Biochemist: The target is a bacterial tetratricopeptide repeat protein: MERQDLVLLMEAGYVYMGMGRFDEAREVFEGISVLSPASEIPLVALGTVFFATKQFERAVAFYKKALALKGDSSFARAYLGEALLFKGKKSEGIKELEKASLLDPSGTAGEFARSLMEAVKNGFVPPTKESHA

The starting minibinder is: MISRFDIFFDEFEEFSGDSVDTSKYINILRKGDPKDVSKSDLREYMDKLLESLEALGKIGEEQGEDLSEEQKEAIETLYNRVSELYLFLKSLVQ

The predicted pose of the binder on its target:
């Protein structure tokens, strides 16, 4: 699949995401992953669909699959860190966000990672995976 | 805070090798109901969706019987979902 074709199909998936049509978005990204199996990009997107639907274990799994294809993906690392935080794995999440920050010192994935780490430092607690013990 | 869609599409622009004005349409649809987007902007995006359908048709034609069953199913699913999006937007501009 040519790069421009991949971009156009991915856009449609993200438009579905923006409309809240998560099942349709997932099907789009799954289809792309079948046609472009060496690309980490649709796997990252599948992770974001599962994250948006609060399936944090599935999100982590897809972000890890993306990293298996491209280990230096700052986007996959940043999203993995976020998903780990929401899964209740604060220490692991921060570690991955730090890696994303180092991989991308001046870009948007690194900035997202640093902003999220700052939010955690300032008391942000993910709404669904707090330990109450 | 930077939107996670913006983060992802920064990687896509680097991946494509060109500065692409695709974030314009995604930002418009992402932040609001497509009913609130100008008909001109919706028609521009509909042209991109037609390009996607053409690309899927080319894959089916060029690789034809060499495609696995899973790949054939993926092409059909993608075609159906992109066509549905196109028809939905078409209903908004008529």

Structural biologist: Every structure and binding outcome here is computed, not measured.

Biochemist: With arginine in place of binder Ile2, asparagine in place of Asp18 and tryptophan in place of Ser52, is binding kept, gained or lost?

Structural biologist: Predicted binding falls sharply. Arg2 trades packing on target Thr108 for a salt bridge with Glu111. Trp52 presses against target Leu8 and Leu9, which serine only grazes, so crowding is a plausible cause.

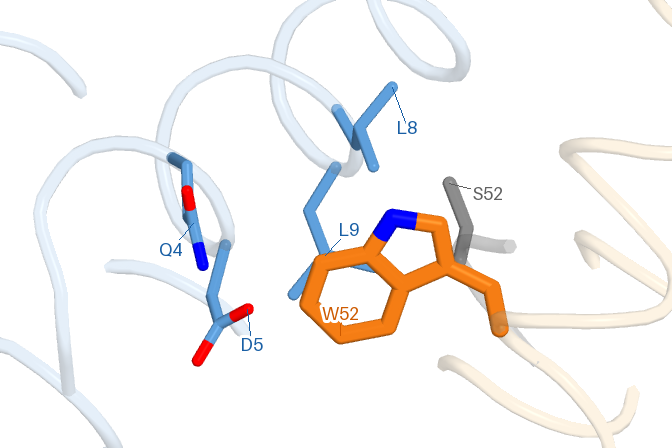
Tryptophan in place of Ser52 near target Leu8 and Leu9, with the old side chain gray, the new orange and target residues blue. Throughout, dashed lines are the polar contacts of just the one model drawn; the text goes by what most predictions agree on, which may be fewer bonds.

Biochemist: Do alanine in place of Arg4, valine in place of Ala74 and glutamine in place of Arg81 improve on the parent, the best design so far?

Structural biologist: No, they are a predicted step backward. Both arginines' salt bridges, to target Glu82 and Glu27, disappear. Gln81 hydrogen-bonds to Glu27, perhaps a poor substitute for charge pairing.

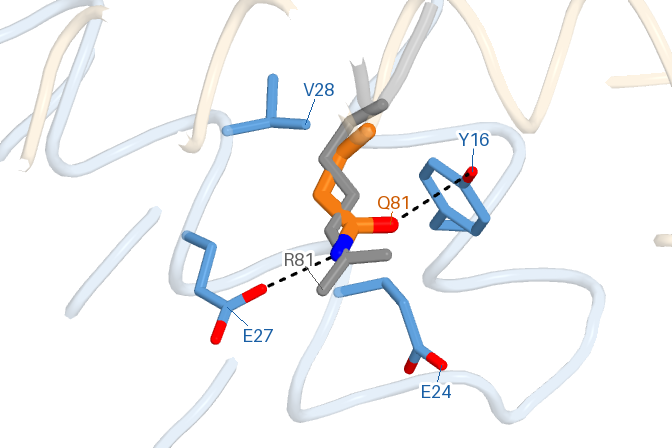
Glutamine in place of Arg81, near target Tyr16 and Glu27.

Biochemist: Say whether valine in place of Ile2, methionine in place of Glu11 and valine in place of Ile28 raise binding.

Structural biologist: They do in the prediction, and this becomes the parent. Binder Glu11 meets only target Phe75, whereas methionine also reaches Ile41, Val44 and Ala45. That hydrophobic patch probably prefers an uncharged partner, though the valines may contribute.

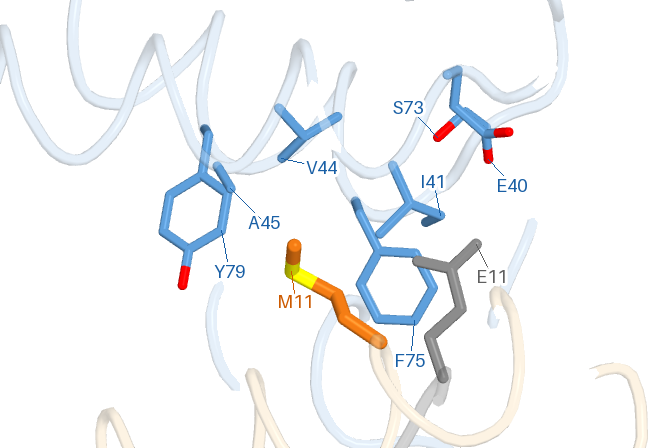
Methionine in place of Glu11, near target Ile41, Val44, Ala45 and Phe75.

Biochemist: Are alanines in place of Asp10 and Val20, with isoleucine in place of Leu29, favourable?

Structural biologist: No, unfavourable as modelled. Ala10 cannot make aspartate's hydrogen bond to target Thr108, and the shorter Ala20 loses target Val7. Ile29 keeps leucine's partners.

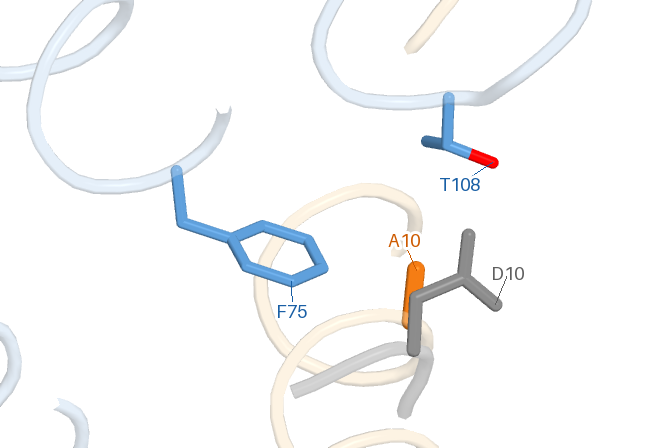
Alanine in place of Asp10, near target Phe75 and Thr108.

Biochemist: How does binding fare with glutamate in place of Met1, valine in place of Gly32 and leucine in place of Lys48?

Structural biologist: A large loss is expected. Glycine's backbone hydrogen bond with target Met19 gives way to valine packing on Gly18, suggesting that this binder loop needs flexibility. Position 1 also loosens from target Ser115.

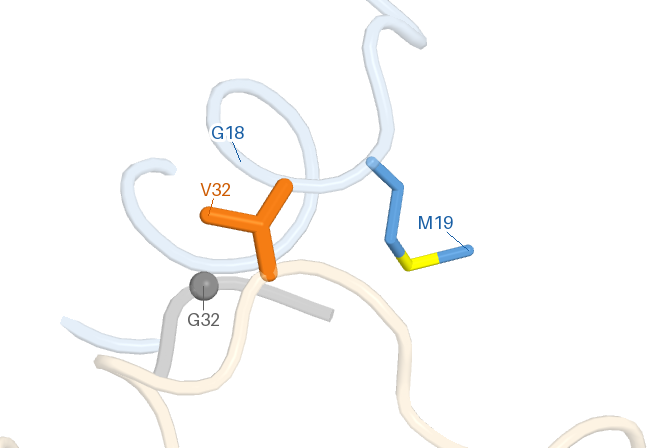
Valine in place of Gly32, near target Gly18 and Met19.

Biochemist: Is valine in place of Phe5, with tryptophan in place of Glu14, an improvement?

Structural biologist: No, predicted binding drops. Val5 loses a backbone hydrogen bond to target Tyr14. Trp14 still rests on target Ile41 and Phe75, but gives up the salt bridge with Lys70.

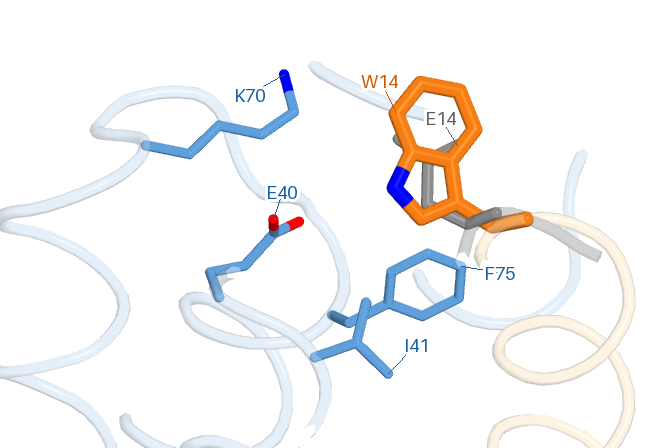
Tryptophan in place of Glu14, near target Ile41, Lys70 and Phe75.

Biochemist: Do glutamate in place of Met1 and tyrosine in place of Leu85 raise binding?

Structural biologist: They don't; they lower it in the model. Glu1 lets go of target Ser115, and Tyr85 keeps leucine's contacts except target Met19. Either loss could matter.

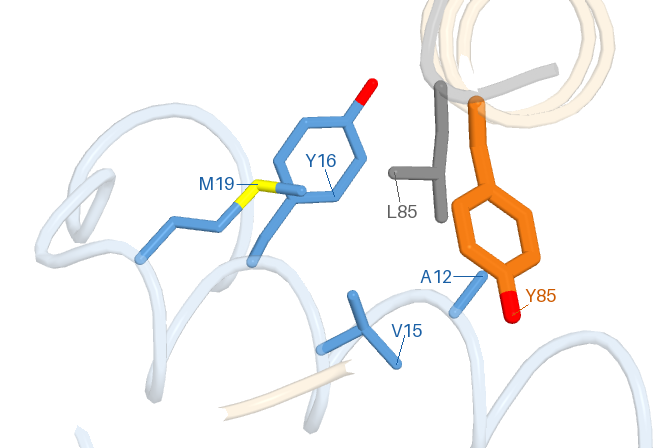
Tyrosine in place of Leu85, near target Val15, Tyr16 and Met19.

Biochemist: Are lysine in place of Tyr45, tyrosine in place of Leu78 and arginine in place of Leu85 favourable?

Structural biologist: No, they are predicted to be strongly unfavourable, and the binder cannot be placed reliably. In the parent these positions cover hydrophobic target residues, including Val15 and Val28. Charge or bulk may fit badly there, but no new contacts can be read.

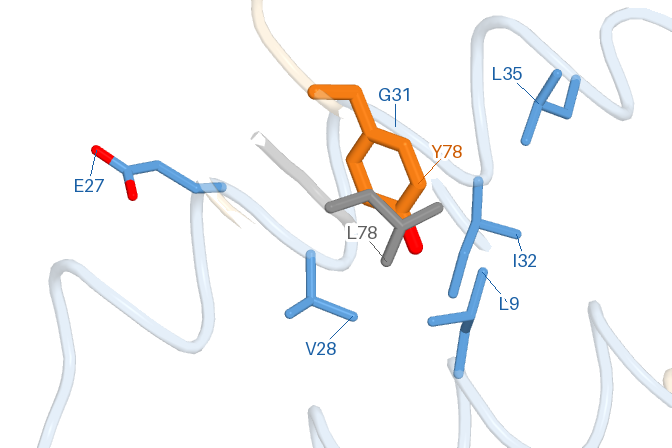
Tyrosine in place of Leu78, with target Leu9, Val28 and Ile32.

Biochemist: Is binding kept, gained or lost with glutamate in place of Phe15 and leucine in place of Arg81?

Structural biologist: A loss is predicted. Phe15 fills a pocket including target Leu6, Val7, Met10 and Ile41; glutamate keeps only Ile41 and approaches the like-charged Glu40. Leu81 preserves packing but forfeits the salt bridge to target Glu27.

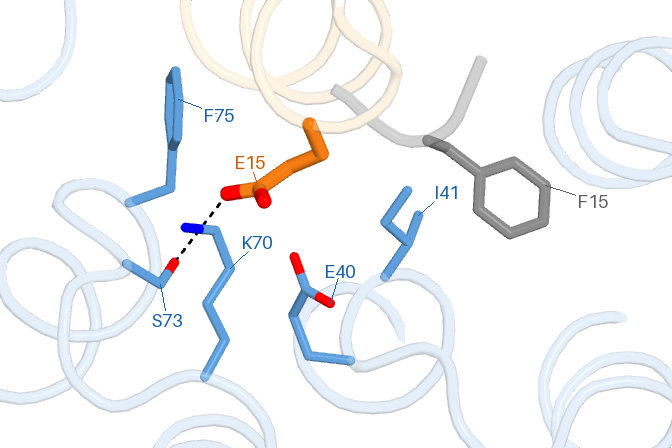
Glutamate in place of Phe15 near target Glu40 and Ile41, with the old binder overlaid on the new pose.

Biochemist: Do phenylalanine in place of Ile7 and tyrosine in place of Met11 beat the parent?

Structural biologist: No, computed binding is weaker. Phe7 touches more of the target, but Tyr11 gives up target Ile41 and Ala45 while gaining Tyr79. Flexible methionine may follow this surface better than a ring.

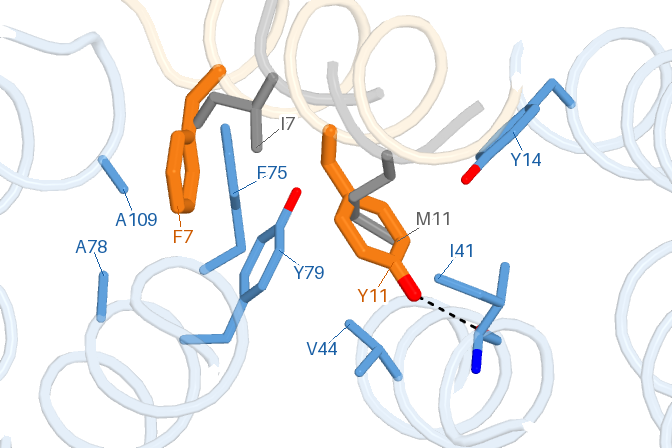
Phenylalanine in place of Ile7 and tyrosine in place of Met11, near target Phe75 and Tyr79.

Biochemist: Say whether aspartate in place of Phe5, glutamate in place of Ser16 and isoleucine in place of Tyr45 raise binding.

Structural biologist: They don't; predicted binding is far lower. Asp5 nearly leaves target Tyr14, and Ile45 loses target Ala12 and Val15. Glu16 lies near target Glu11, probably adding repulsion.

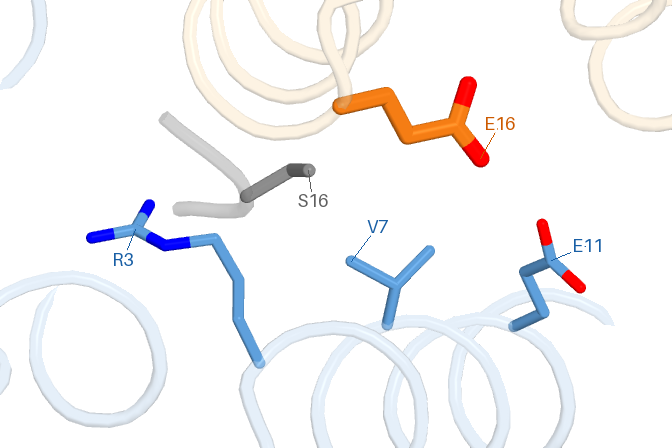
Glutamate in place of Ser16, near target Val7 and Glu11.

Biochemist: Is leucine in place of Phe15, with tyrosine in place of Ala55, favourable?

Structural biologist: No, unfavourable by prediction. Leu15 retains only target Leu6, Val7 and Ile41, apparently underfilling the pocket. Tyr55 finds no partners beyond alanine's.

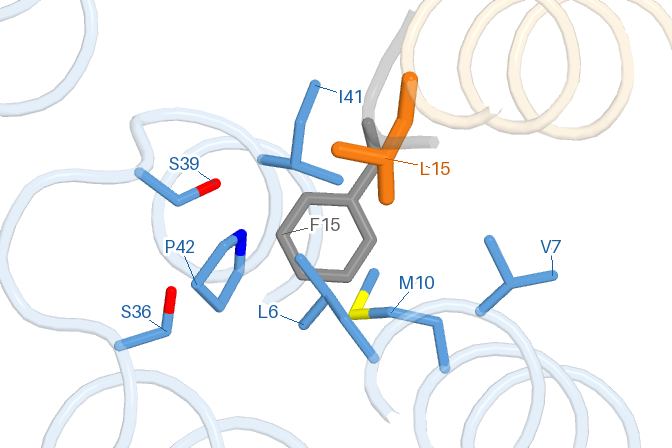
Leucine in place of Phe15, near target Leu6, Met10 and Ile41.

Biochemist: What happens to binding with glutamate in place of Leu56 and phenylalanine in place of Ile75?

Structural biologist: It is expected to stay about level, so the parent stands. Glu56 loses target Leu9, while Phe75 exchanges target Val34 for Met1. New contacts nearby may compensate.

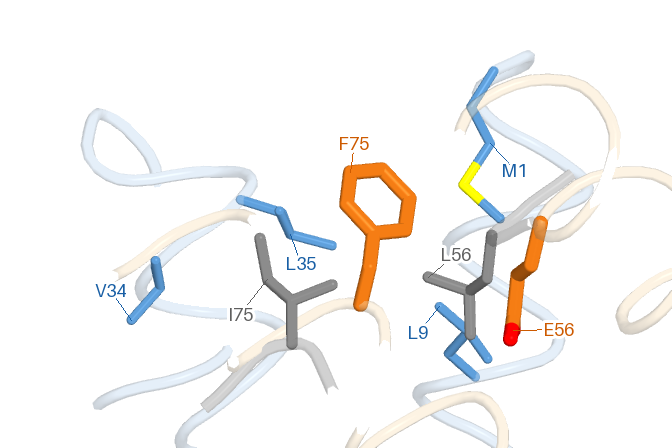
Glutamate in place of Leu56 and phenylalanine in place of Ile75, near target Met1, Leu9 and Leu35.

Biochemist: Are arginine in place of Pro34 and asparagine in place of Ser52 an improvement?

Structural biologist: No, a large step backward in the model. Arg34 loses proline's contact with target Met19. Asn52 adds hydrogen bonds to the target backbone at Asp5 and Leu9, which may not repay burying a larger polar group.

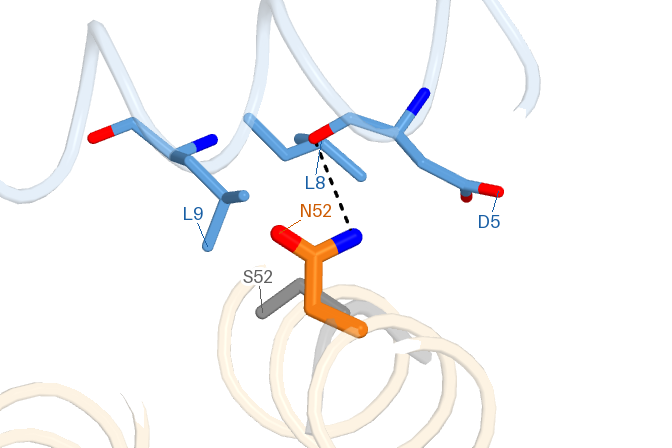
Asparagine in place of Ser52, near target Asp5, Leu8 and Leu9.

Biochemist: Do methionine in place of Phe8, glycine in place of Asp33 and histidine in place of Arg81 raise binding?

Structural biologist: They don't; they are predicted to lower it. Met8 loses target Thr48, and the mostly neutral His81 offers target Glu27 a hydrogen bond instead of a salt bridge.

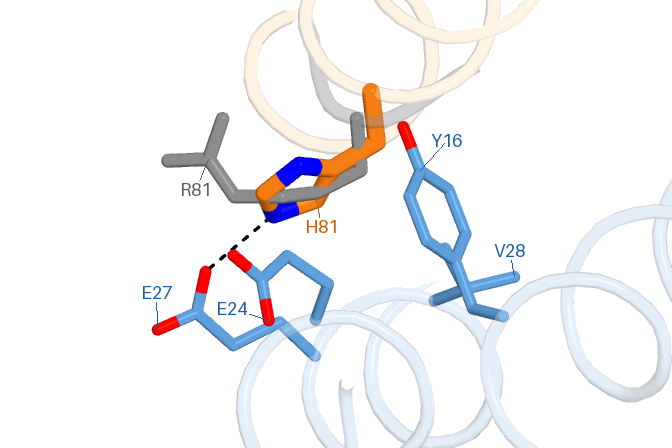
Histidine in place of Arg81, near target Glu24 and Glu27.

Biochemist: Are alanine in place of Ser52 and lysine in place of Arg81 favourable?

Structural biologist: Yes, favourable as computed, and both edits join the parent. Ala52 drops target Leu9 but stays against Leu8, where a small nonpolar group plausibly fits. Lys81 preserves the salt bridge to target Glu27. This trial cannot separate their contributions.

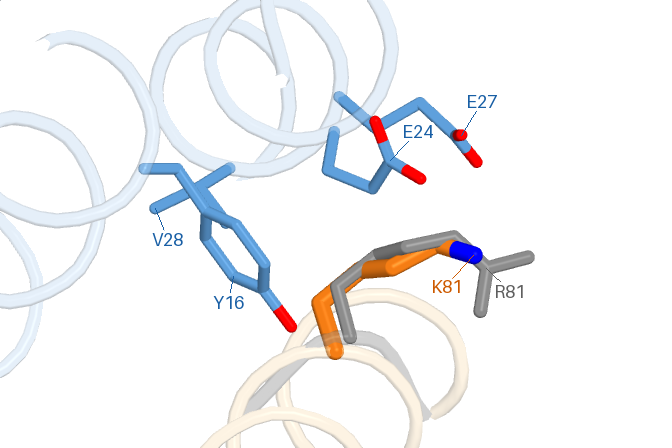
Lysine in place of Arg81, near target Glu24 and Glu27.

Biochemist: With tryptophan in place of Leu29 and leucine in place of Glu70, is binding kept, gained or lost?

Structural biologist: A loss is expected. Position 29 shifts from target Glu11 and Tyr14 to Val15, and binder Gly32 loses its backbone hydrogen bond, perhaps displaced by the bulk. Leu70 keeps target Val34.

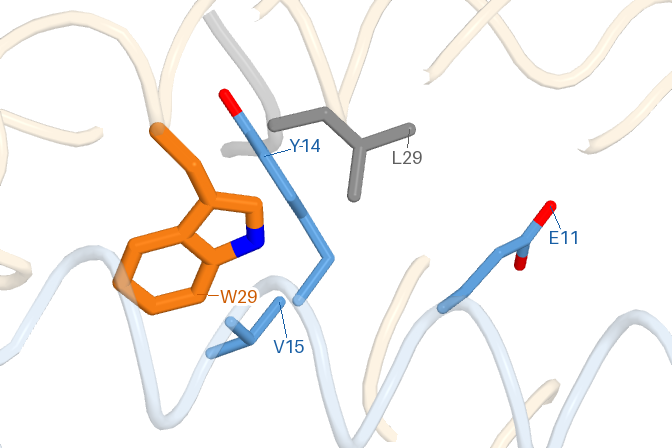
Tryptophan in place of Leu29, near target Glu11, Tyr14 and Val15.

Biochemist: Do aspartate in place of Arg4 and threonine in place of Leu29 improve on the parent?

Structural biologist: No, modelled binding declines. Asp4 scarcely reaches target Tyr14, where arginine rests, and Thr29 trades target Glu11 for Val15. Both may be too short.

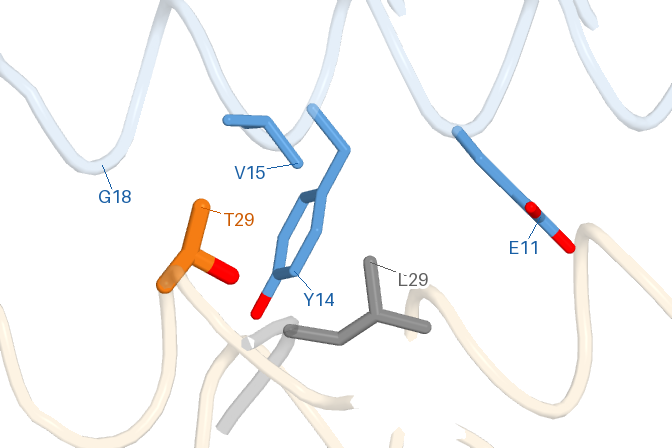
Threonine in place of Leu29, near target Glu11, Tyr14 and Val15.

Biochemist: Say whether leucines in place of Met11 and Phe15 raise binding.

Structural biologist: They don't; predicted binding falls steeply. Leu11 loses target Ile41 and Ala45, and Leu15 again misses much of its pocket. Shape seems to matter beyond hydrophobicity.

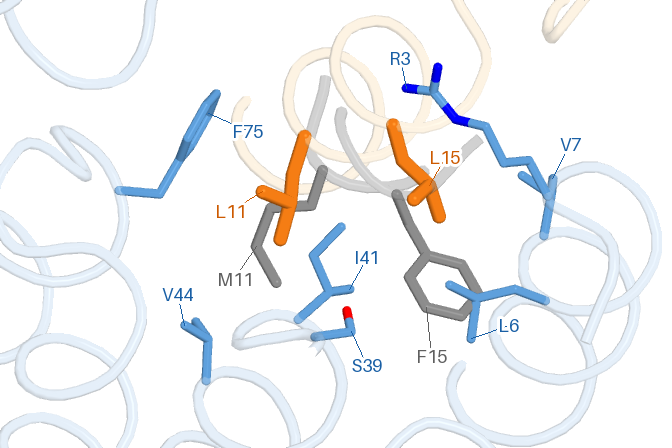
Leucines in place of Met11 and Phe15, near target Leu6, Ile41 and Val44.

Biochemist: Which design is best overall?

Structural biologist: The parent carrying Val2, Met11, Val28, Ala52 and Lys81, predicted to bind far better than the start: MVSRFDIFFDMFEEFSGDSVDTSKYINVLRKGDPKDVSKSDLREYMDKLLEALEALGKIGEEQGEDLSEEQKEAIETLYNKVSELYLFLKSLVQ

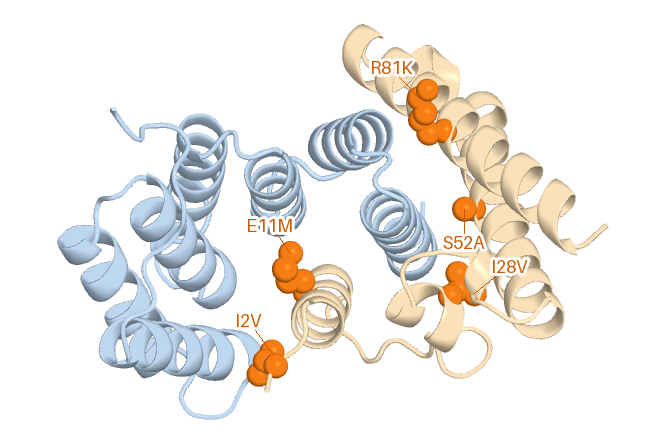
The final complex, with the target pale blue, the binder pale orange and side chains differing from the start as orange spheres.

Biochemist: What does this target want from a binder?

Structural biologist: Every trial combines edits, so individual preferences are inferences. The predictions favour a phenyl ring at binder position 15, in the pocket around target Met10, and flexible methionine at 11, across target Ile41 to Ala45. They favour a small residue at 52 and a positive charge at 81, facing target Glu27.

They also favour keeping the binder's Leu29, Tyr45, Leu78 and Leu85 for packing, Asp10 and Glu14 for polar pairing, and Gly32 and Pro34 against target Met19. They disfavour bulk at 52, neutral residues at 81, leucine at 11 or 15, and new charges facing hydrophobic patches or like charges.